# Fitting an antibody to a bacterial UPF0235 protein

How does an antibody grip a surface where charges, exposed backbone and small hydrophobic patches lie side by side? Polar groups give up water when they are buried and need new partners, while nonpolar groups need a close fit. That was the problem posed by this site on the bacterial UPF0235 protein CJD35_18490, where aspartate-bearing loops lay beside arginine-rich strands and a short stretch of helix.

The target sequence was: MARPKVSCPPRADILALVDGAGRLPVRVTPNASADAITLATADGILHVRTTATPEGGKANEAVLKLLAAALGQPVSALELLRGSTGRNKIVRVI

The starting antibody Fv was: VH: EVQLVESGGGLVQPGGSLKLSCAASGFTFSDHFMNWVRQAPGKGLEWVARILNKGADYDTYYADSVKDRFTISRDDSKNTAYLQMNNLKTEDTAVYYCARISGDPGDPGFYWGQGTLVTVSS VL: QTVVTQEPSLTVSPGGTVTLTCGSSTGAGARAPQANWVQQKPGQAPRGLIGSATNRFSGTPARFSGSLLGGKAALTLSGVQPEDEAEYYCLLVYRQIMVFGGGTKLTVL

This is the structural model for those sequences.
């Protein structure tokens, strides 16, 4: 499946942030004007902007979908491990 | 303005222990990951450890050279990061810097303290 | 084990242009896009210049620019000033660990 039409770094650069246990730190900006994924600076955080609201887990679902598309994986291959209610999250990437 | 102030350095014998502190101000400490970086006399910079924030489960990462001997920690209520150093070796002699790195558009920057000297010598 | 490689030293005349490079020994996507550049003058604490390969931090003079060049991070100084004489470190993040390069000593003559 092709990636969505969003600003997005190459898959390999996203994967380079995933630690040895398959964990990827993410910082989310909900209610953004557009969806986007950008690489963090030296702090190792992947920044994800979503138009989705934070309400009712909608931002969490949107983030997993954006990451899945960027990684060329089904959403089911990703798991939100931490940060269901905050903007800093940890996602497991298989 | 962002300020990081290291303390706790000193002279210690090989095999000894020392705990460094990094007092932070001028930013929301709990939003940021914190790092320790060291520089041996006449040498380059070497990353030592990092600790993530509460939202990232306070996960820690270490350079291989210090793993199992050093422990990074933080107390968000005191805006302070720590480095517990055990079983010190002469090659651990260095200036230890606390550093905050952020690419967050709302609070970007790569800030350093002035460092604290640790000397490990018989 | 990741090794980050920089030129050990470079020389440039005042007003000149010089490019420092930073490469990684691993192939597993640990590339230059997350490079940070750090300046250190003798007897001083390090100072962050550029993050995310291209983004100048506040206070970084416009003559410093970061880029990606042939799979490496690059720091270009255009219109070099005498006060730019310093050691420049590249820092890469790879699998949540950080690796500094050996540093480039820039001499301005």
């Amino acid at each position: 499946m092709a990636r969505p039409k969003v600003s997005c770094p190459p898959r390999a650069d996203i994967l380079a942030l995933v630690d040895g246990a398959g964990r990827l730190p993410v910082r989310v900006t909900p209610n953004a004007s557009a969806d986007a994924i950008t690489l963090a600076t030296a702090d190792g955080i992947l920044h994800v902007r979503t138009t989705a609201t934070p309400e009712g887990g909608k931002a969490n679902e949107a983030v997993l979908k954006l990451l899945a598309a960027a990684l060329g994986q089904p959403v089911s291959a990703l798991e939100l491990l931490r940060g269901s209610t905050g903007r800093n999250k940890i996602v497991r990437v298989i | 303005e962002v300020q990081l102030v290291e303390s706790g350095g000193g002279l210690v014998q090989p095999g000894g222990s020392l705990k460094l502190s990094c007092a932070a101000s001028g930013f929301t400490f709990s939003d940021h990951f914190m790092n320790w970086v060291r520089q041996a006399p006449g040498k380059g910079l070497e990353w030592v450890a990092r600790i993530l924030n509460k939202g990232a489960d306070y996960d820690t990462y270490y350079a291989d050279s210090v793993k199992d001997r050093f422990t990074i920690s933080r107390d968000d209520s005191k805006n302070t990061a720590y480095l517990q150093m055990n079983n010190l070796k002469t090659e651990d002699t260095a200036v230890y810097y606390c550093a905050r790195i952020s690419g967050d558009p709302g609070d970007p920057g790569f800030y350093w303290g002035q460092g604290t000297l640790v000397t490990v010598s018989s | 084990q990741t090794v980050v490689t920089q030129e050990p030293s470079l020389t440039v005349s005042p007003g000149g242009t010089v490019t420092l490079t930073c490469g990684s020994s691993t192939g597993a996507g640990a590339r230059a896009p997350q490079a940070n550049w750090v300046q250190q003058k003798p007897g001083q604490a390090p100072r962050g210049l550029i993050g995310s390969a291209t983004n100048r931090f506040s206070g970084t003079p416009a003559r410093f620019s970061g880029s990606l060049l042939g799979g490496k991070a690059a720091l270009t100084l255009s219109g070099v000033q005498p006060e730019d004489e310093a050691e420049y470190y590249c820092l890469l993040v790879y699998r949540q660990i950080m690796v500094f390069g050996g540093g480039t000593k820039l001499t301005v003559l």

All structures and binding outcomes here were computational predictions, and none was measured. HC and LC mark the antibody's heavy and light chains, and residues without either label belong to the target. Numbering is sequential along each chain. Each variant was built on and compared with the reference, meaning the best design up to that point.

## The central loop and its surroundings

We began with HC L52Y, which left predicted binding essentially unchanged. The leucine, in CDR-H2, had only grazed target P25, whereas the tyrosine rested against it. Aromatic rings often pair well with proline, but the closer contact brought no clear benefit, and the starting design remained the reference.

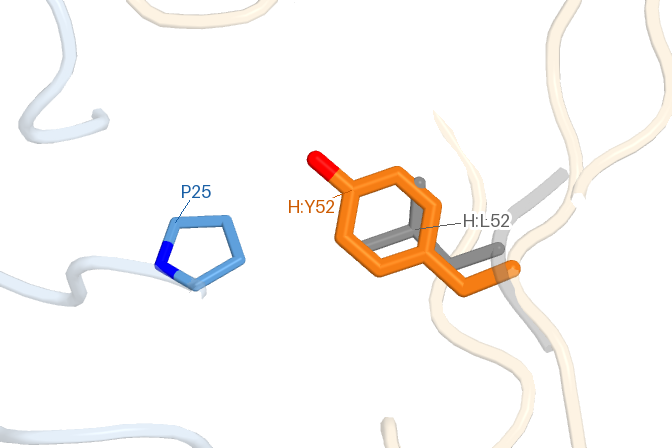
HC L52Y is shown near target P25, with the old side chain gray, the new one orange and the target blue. The close-ups each come from a single predicted structure, whose polar contacts are dashed; only those that persist from model to model count as bonds in the text.

HC S102Y was disfavored by the calculation. This CDR-H3 serine had been in marginal contact with target D43, and the variant could not be placed reliably on the target. There may have been too little room for a ring so near that loop.

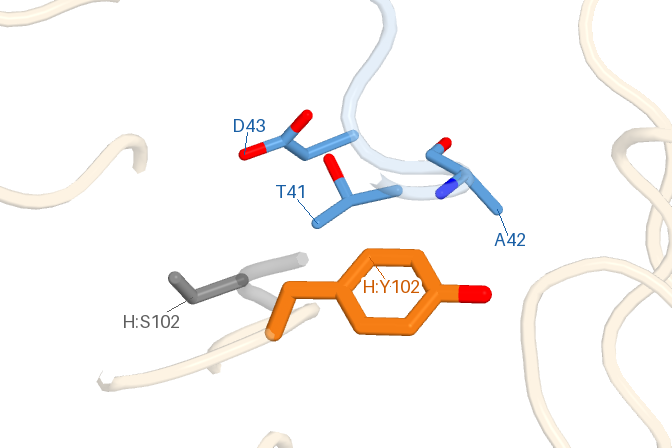
HC S102Y is shown beside target T41, A42 and D43.

With LC P33Y/Y94L, predicted binding was reduced. The CDR-L1 proline had rested against target L39, and the CDR-L3 tyrosine against A16. Reshaping both nonpolar contacts left the binding geometry uncertain, and neither change could be blamed individually.

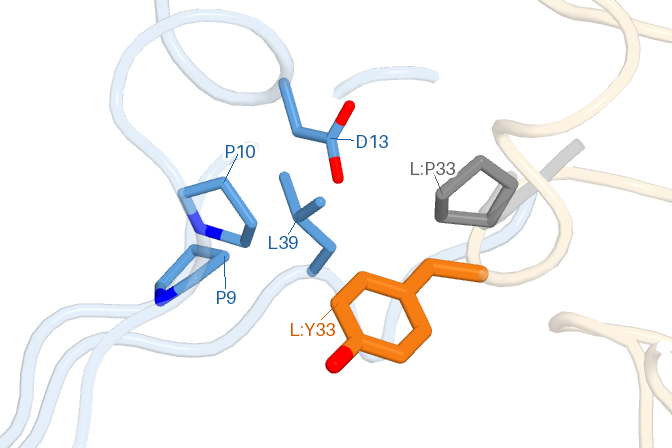
LC P33Y is shown with target P9, P10, D13 and L39.

The combination HC F33M/LC R31K was computed to be neutral. Methionine in CDR-H1 kept the phenylalanine's contact with target I45, suggesting that another hydrophobic side chain could serve there. In CDR-L1, lysine lost the arginine's faint contact with D13, while HC L52 settled against P25. The pair was not kept.

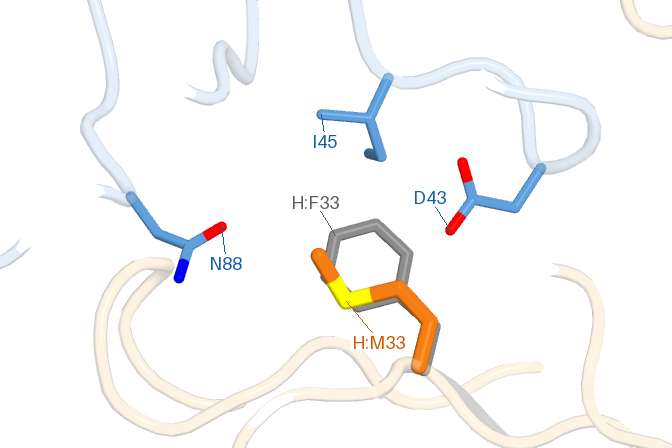
HC F33M is shown among target D43, I45 and N88.

## CDR-L3 and the target helix

LC Y94I made no appreciable difference to predicted binding. Tyrosine had lain against target A16, and isoleucine only brushed it. Close contact with that small helical residue seemed dispensable, but the reference kept its tyrosine.

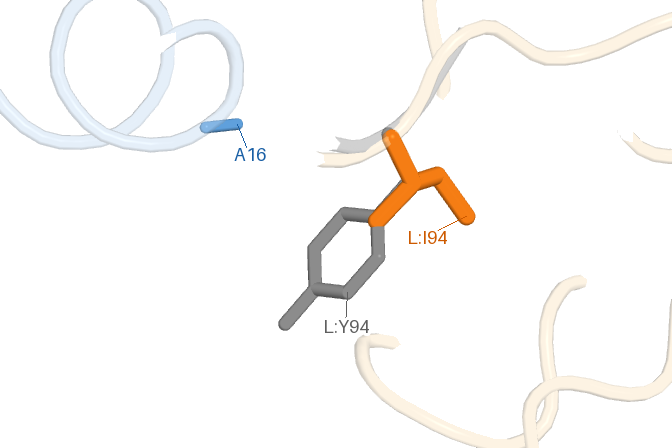
LC Y94I is shown next to target A16.

LC Q96Y was computed to be unfavorable. The glutamine had hydrogen-bonded to the backbone of target L17 and G44 while fitting against D19 and P25. No dependable arrangement emerged with tyrosine. A slender amide that both donates and accepts hydrogen bonds probably bridged these segments in a way a phenol could not.

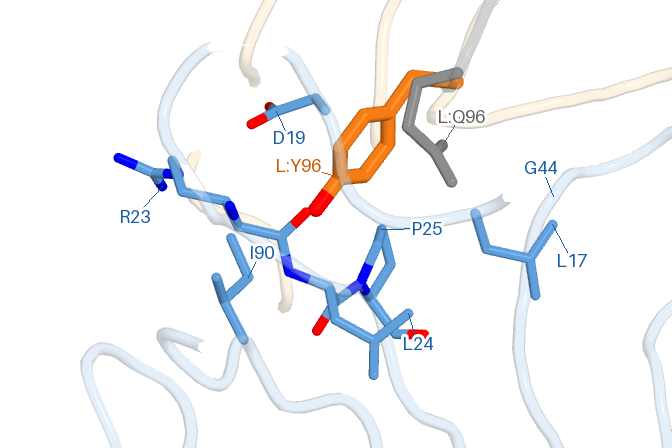
LC Q96Y is laid onto the earlier design's pose, near target L17, D19, P25 and G44.

Next door, LC R95I reduced predicted binding. The arginine had made a backbone-to-backbone hydrogen bond with target A16, and the variant's placement was uncertain. Isoleucine retains the same backbone groups, so that contact did not explain the loss.

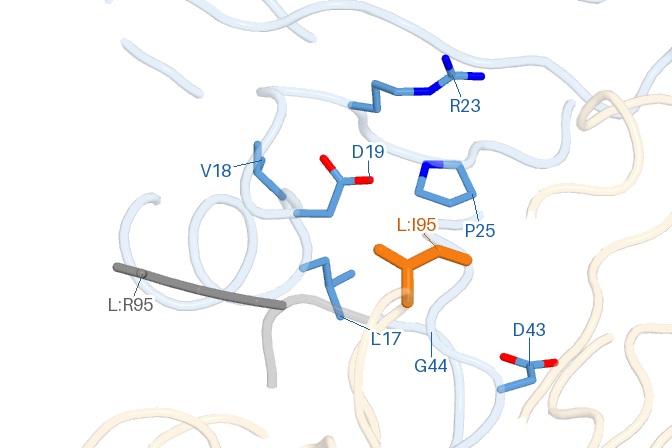
LC R95I is overlaid on the earlier pose, with target L17, V18, D19 and R23 among the residues drawn.

## Target loop 39–45 and the nearby strands

HC I101Y was strongly disfavored by the calculation. The CDR-H3 isoleucine had nestled against target A42 and D43, and the tyrosine variant gave no trustworthy complex. A compact aliphatic group may have fitted where a long, rigid ring could not.

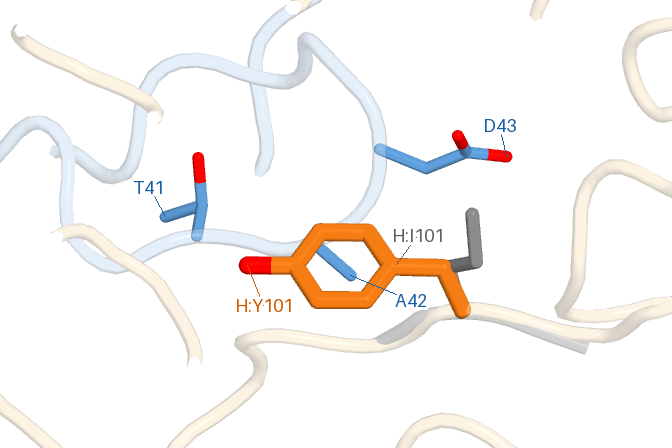
HC I101Y is shown beside target T41, A42 and D43.

For HC R50W, predicted binding was greatly reduced. This CDR-H2 arginine had hydrogen-bonded to the backbone of target D43, placing a positive charge near an acidic residue. The variant's contacts could not be established, but tryptophan lacks both that charge and arginine's flexible reach, and either could have mattered.

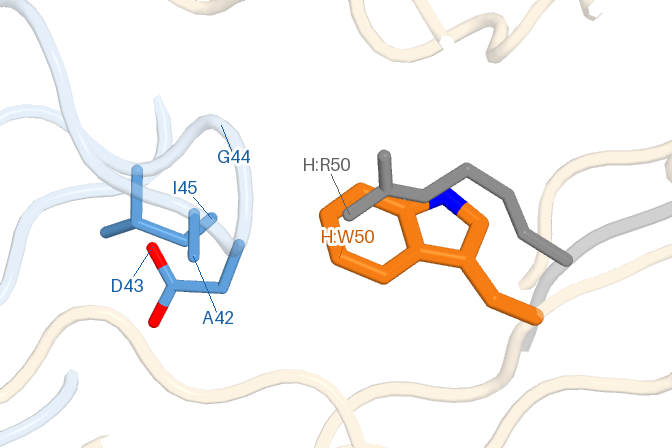
HC R50W is shown with target A42, D43, G44 and I45.

HC G55K, also in CDR-H2, was computed to be highly unfavorable. The glycine had lightly touched target R82, G83, N88 and K89, and with lysine the model found no convincing binding mode. Adding positive charge beside an arginine and a lysine plausibly caused repulsion.

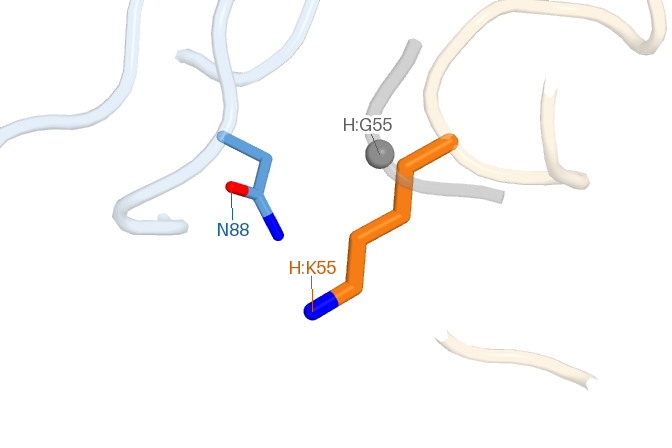
HC G55K is shown near target N88.

The calculation disfavored LC G29L/S52Y. The CDR-L1 glycine had skirted target A12 and D13, while the CDR-L2 serine had hydrogen-bonded to the backbone of A40 and T41. Both changes added bulk, and the resulting complex was poorly defined. Crowding at either position could have been responsible.

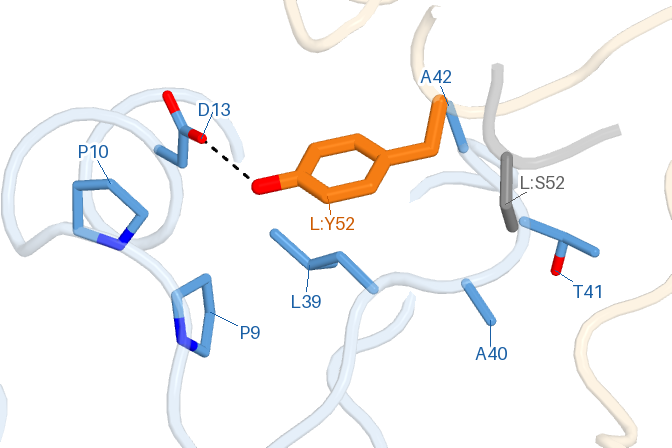
LC S52Y is shown with target residues including L39, A40, T41 and A42.

With LC M98W, predicted binding was greatly improved, and this variant became the reference. The CDR-L3 methionine had scarcely reached target A42 and D43. Tryptophan lay against D43 and hydrogen-bonded to it, probably because indole offers both a broad face and an NH donor that methionine lacks.

Elsewhere, HC R50 gained a salt bridge to D43, HC D31 a hydrogen bond to N88, and HC F33 contact with P25. Packing was lost between HC A56 and I90 and between LC N36 and A42. Better partners for D43 were a likely source of the gain.

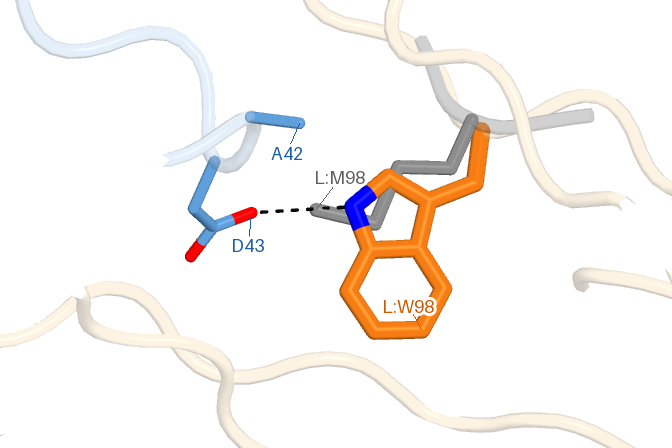
LC M98W is shown beside target A42 and D43.

## CDR-L1 and the helical edge

LC A30G/R31G was favored by the calculation and was carried forward. LC position 30 made no consistent target contact before or after. In the tryptophan-bearing reference, LC R31 had formed a salt bridge with target D13, whereas its replacement merely brushed A16.

Meanwhile, LC Q34 gained contact with L39, HC A56 returned to I90, and HC D31 lost its hydrogen bond to N88. Glycine's backbone freedom may have let CDR-L1 settle well enough to outweigh the lost salt bridge, although the two changes were not tested separately.

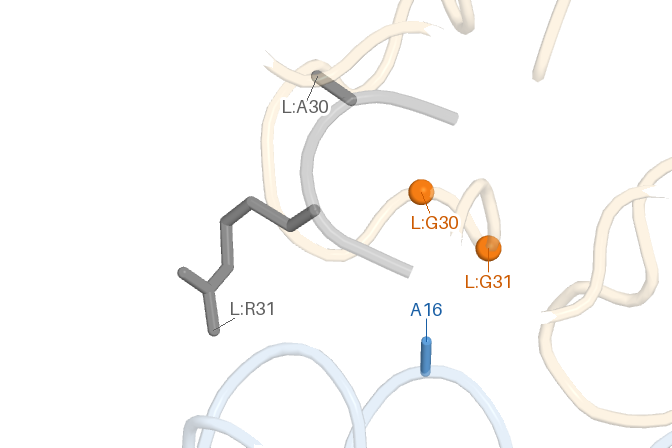
LC A30G/R31G is shown near target A16, with the old binder laid onto the new pose.

## Around target D43

HC R50N sharply reduced predicted binding. Arginine had engaged both the backbone and the carboxylate of target D43, while asparagine made no lasting target contact. LC S52 and LC R95 gained hydrogen bonds to the target backbone, but LC P33 lost its packing against D13 and L39, as did LC Q34 against L17. Together with HC R50W, this suggested a need for both reach and positive charge.

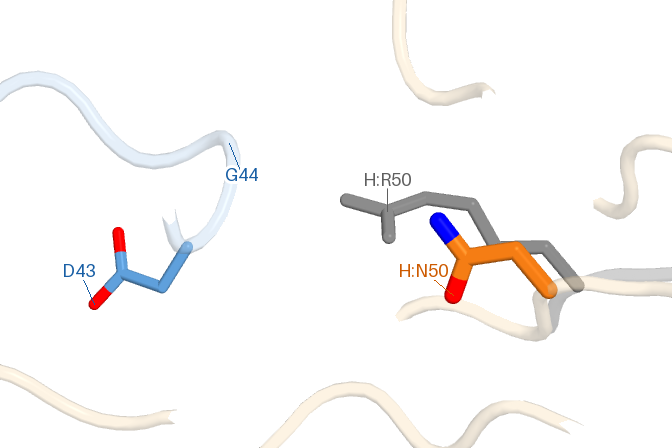
HC R50N is shown with target D43 and G44.

HC I101R/LC W98L was computed to be very unfavorable. Both outgoing residues had pressed against target D43, and the tryptophan had also hydrogen-bonded to it. The variant had no reliable bound structure. Leucine could not donate that bond, and arginine may have fitted poorly despite its complementary charge, but their effects could not be separated.

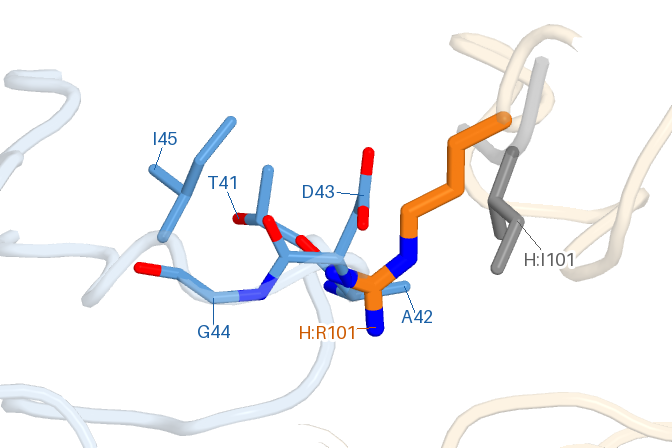
HC I101R is superimposed on the earlier pose, beside target T41 through I45.

## The flanks of the site

LC Y94R was disfavored by the calculation. Arginine only skimmed target A16, where tyrosine had fitted closely. Isoleucine had loosened the same contact without a predicted penalty, so the cause probably lay elsewhere. Here LC P33 lost its packing against L39, and LC Q34 against L17 and A42, suggesting that the long, charged side chain disturbed CDR-L1.

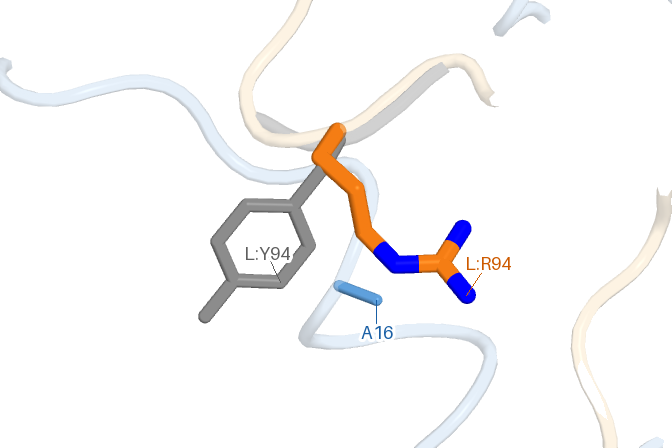
LC Y94R is shown next to target A16.

HC G55D was computed to be favorable and entered the reference. Where glycine had made only glancing contacts with target R82, G83, N88 and I90, aspartate sat against N88 and hydrogen-bonded to it. The position could therefore hold a side chain. The contrast with lysine suggested that this basic patch preferred a short, negatively charged hydrogen-bond acceptor, although no new salt bridge appeared.

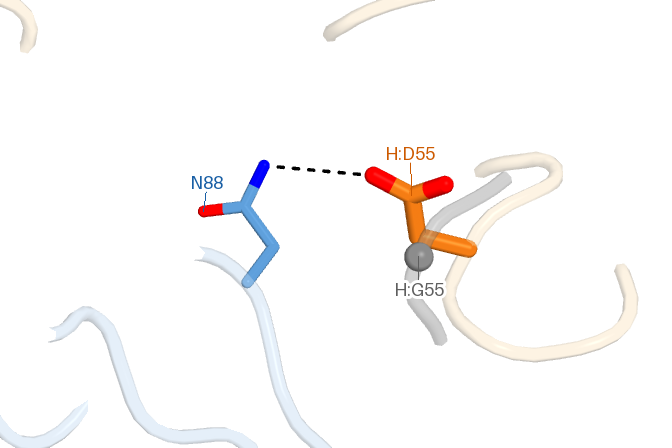
HC G55D is shown near target N88.

With LC P33M, predicted binding was markedly reduced. Proline had fitted against target D13 and L39, which methionine hardly reached. HC I101 gained contact with A42, but the HC R50 salt bridge to D43 disappeared, along with hydrogen bonds from HC G103 to the T41 backbone and from LC Q34 to the L39 backbone. Proline's rigid ring may have maintained a loop shape that helped seat both chains.

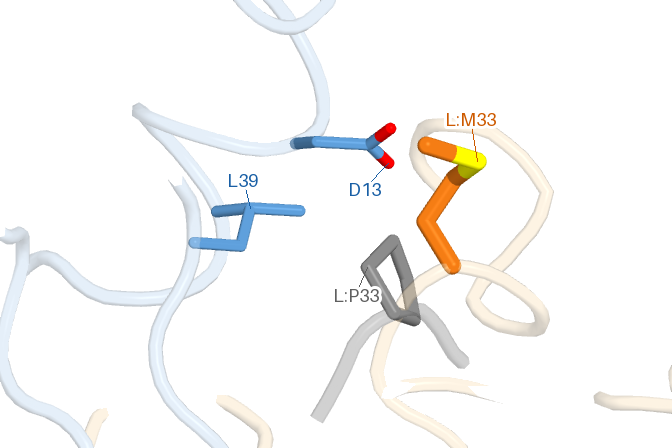
LC P33M is shown with target D13 and L39.

## The interface as a whole

The best design overall combined HC G55D with LC A30G/R31G/M98W. Its predicted binding was greatly improved over the start, and its interface was modelled with confidence.

Its sequence was: VH: EVQLVESGGGLVQPGGSLKLSCAASGFTFSDHFMNWVRQAPGKGLEWVARILNKDADYDTYYADSVKDRFTISRDDSKNTAYLQMNNLKTEDTAVYYCARISGDPGDPGFYWGQGTLVTVSS VL: QTVVTQEPSLTVSPGGTVTLTCGSSTGAGGGAPQANWVQQKPGQAPRGLIGSATNRFSGTPARFSGSLLGGKAALTLSGVQPEDEAEYYCLLVYRQIWVFGGGTKLTVL

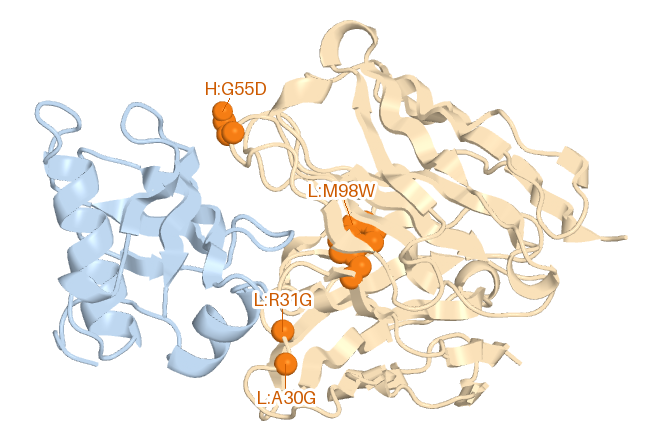
The whole final complex is shown with the target pale blue, the binder pale orange and the side chains that differ from the start as orange spheres.

What did this target want from a binder? Above all, the predictions favored surrounding target D43 with complementary partners: a long cation at HC R50, an aromatic hydrogen-bond donor at LC W98 and a compact hydrophobe at HC I101. The nearby target backbone was met by the amides of LC Q34 and LC Q96, the small polar LC S52 and the backbone of HC G103.

Along the basic strands, the favored design presented acidic side chains. HC D55 hydrogen-bonded to N88, while HC D57, HC D59 and HC D104 paired with R82, R23 and R27, respectively. At the helical edge, the predictions favored proline at LC 33 and the glycine pair at LC 30 and 31, with either tyrosine or isoleucine tolerated at LC 94.

The predictions argued against positive charge at HC 55 or LC 94, against isoleucine in place of LC R95, and against shortening HC R50 to asparagine. They also disfavored the large aromatic rings tried at HC 50, HC 101, HC 102 and LC 96. An added ring was favored only at LC 98, where it gave the target's aspartate a hydrogen-bond partner.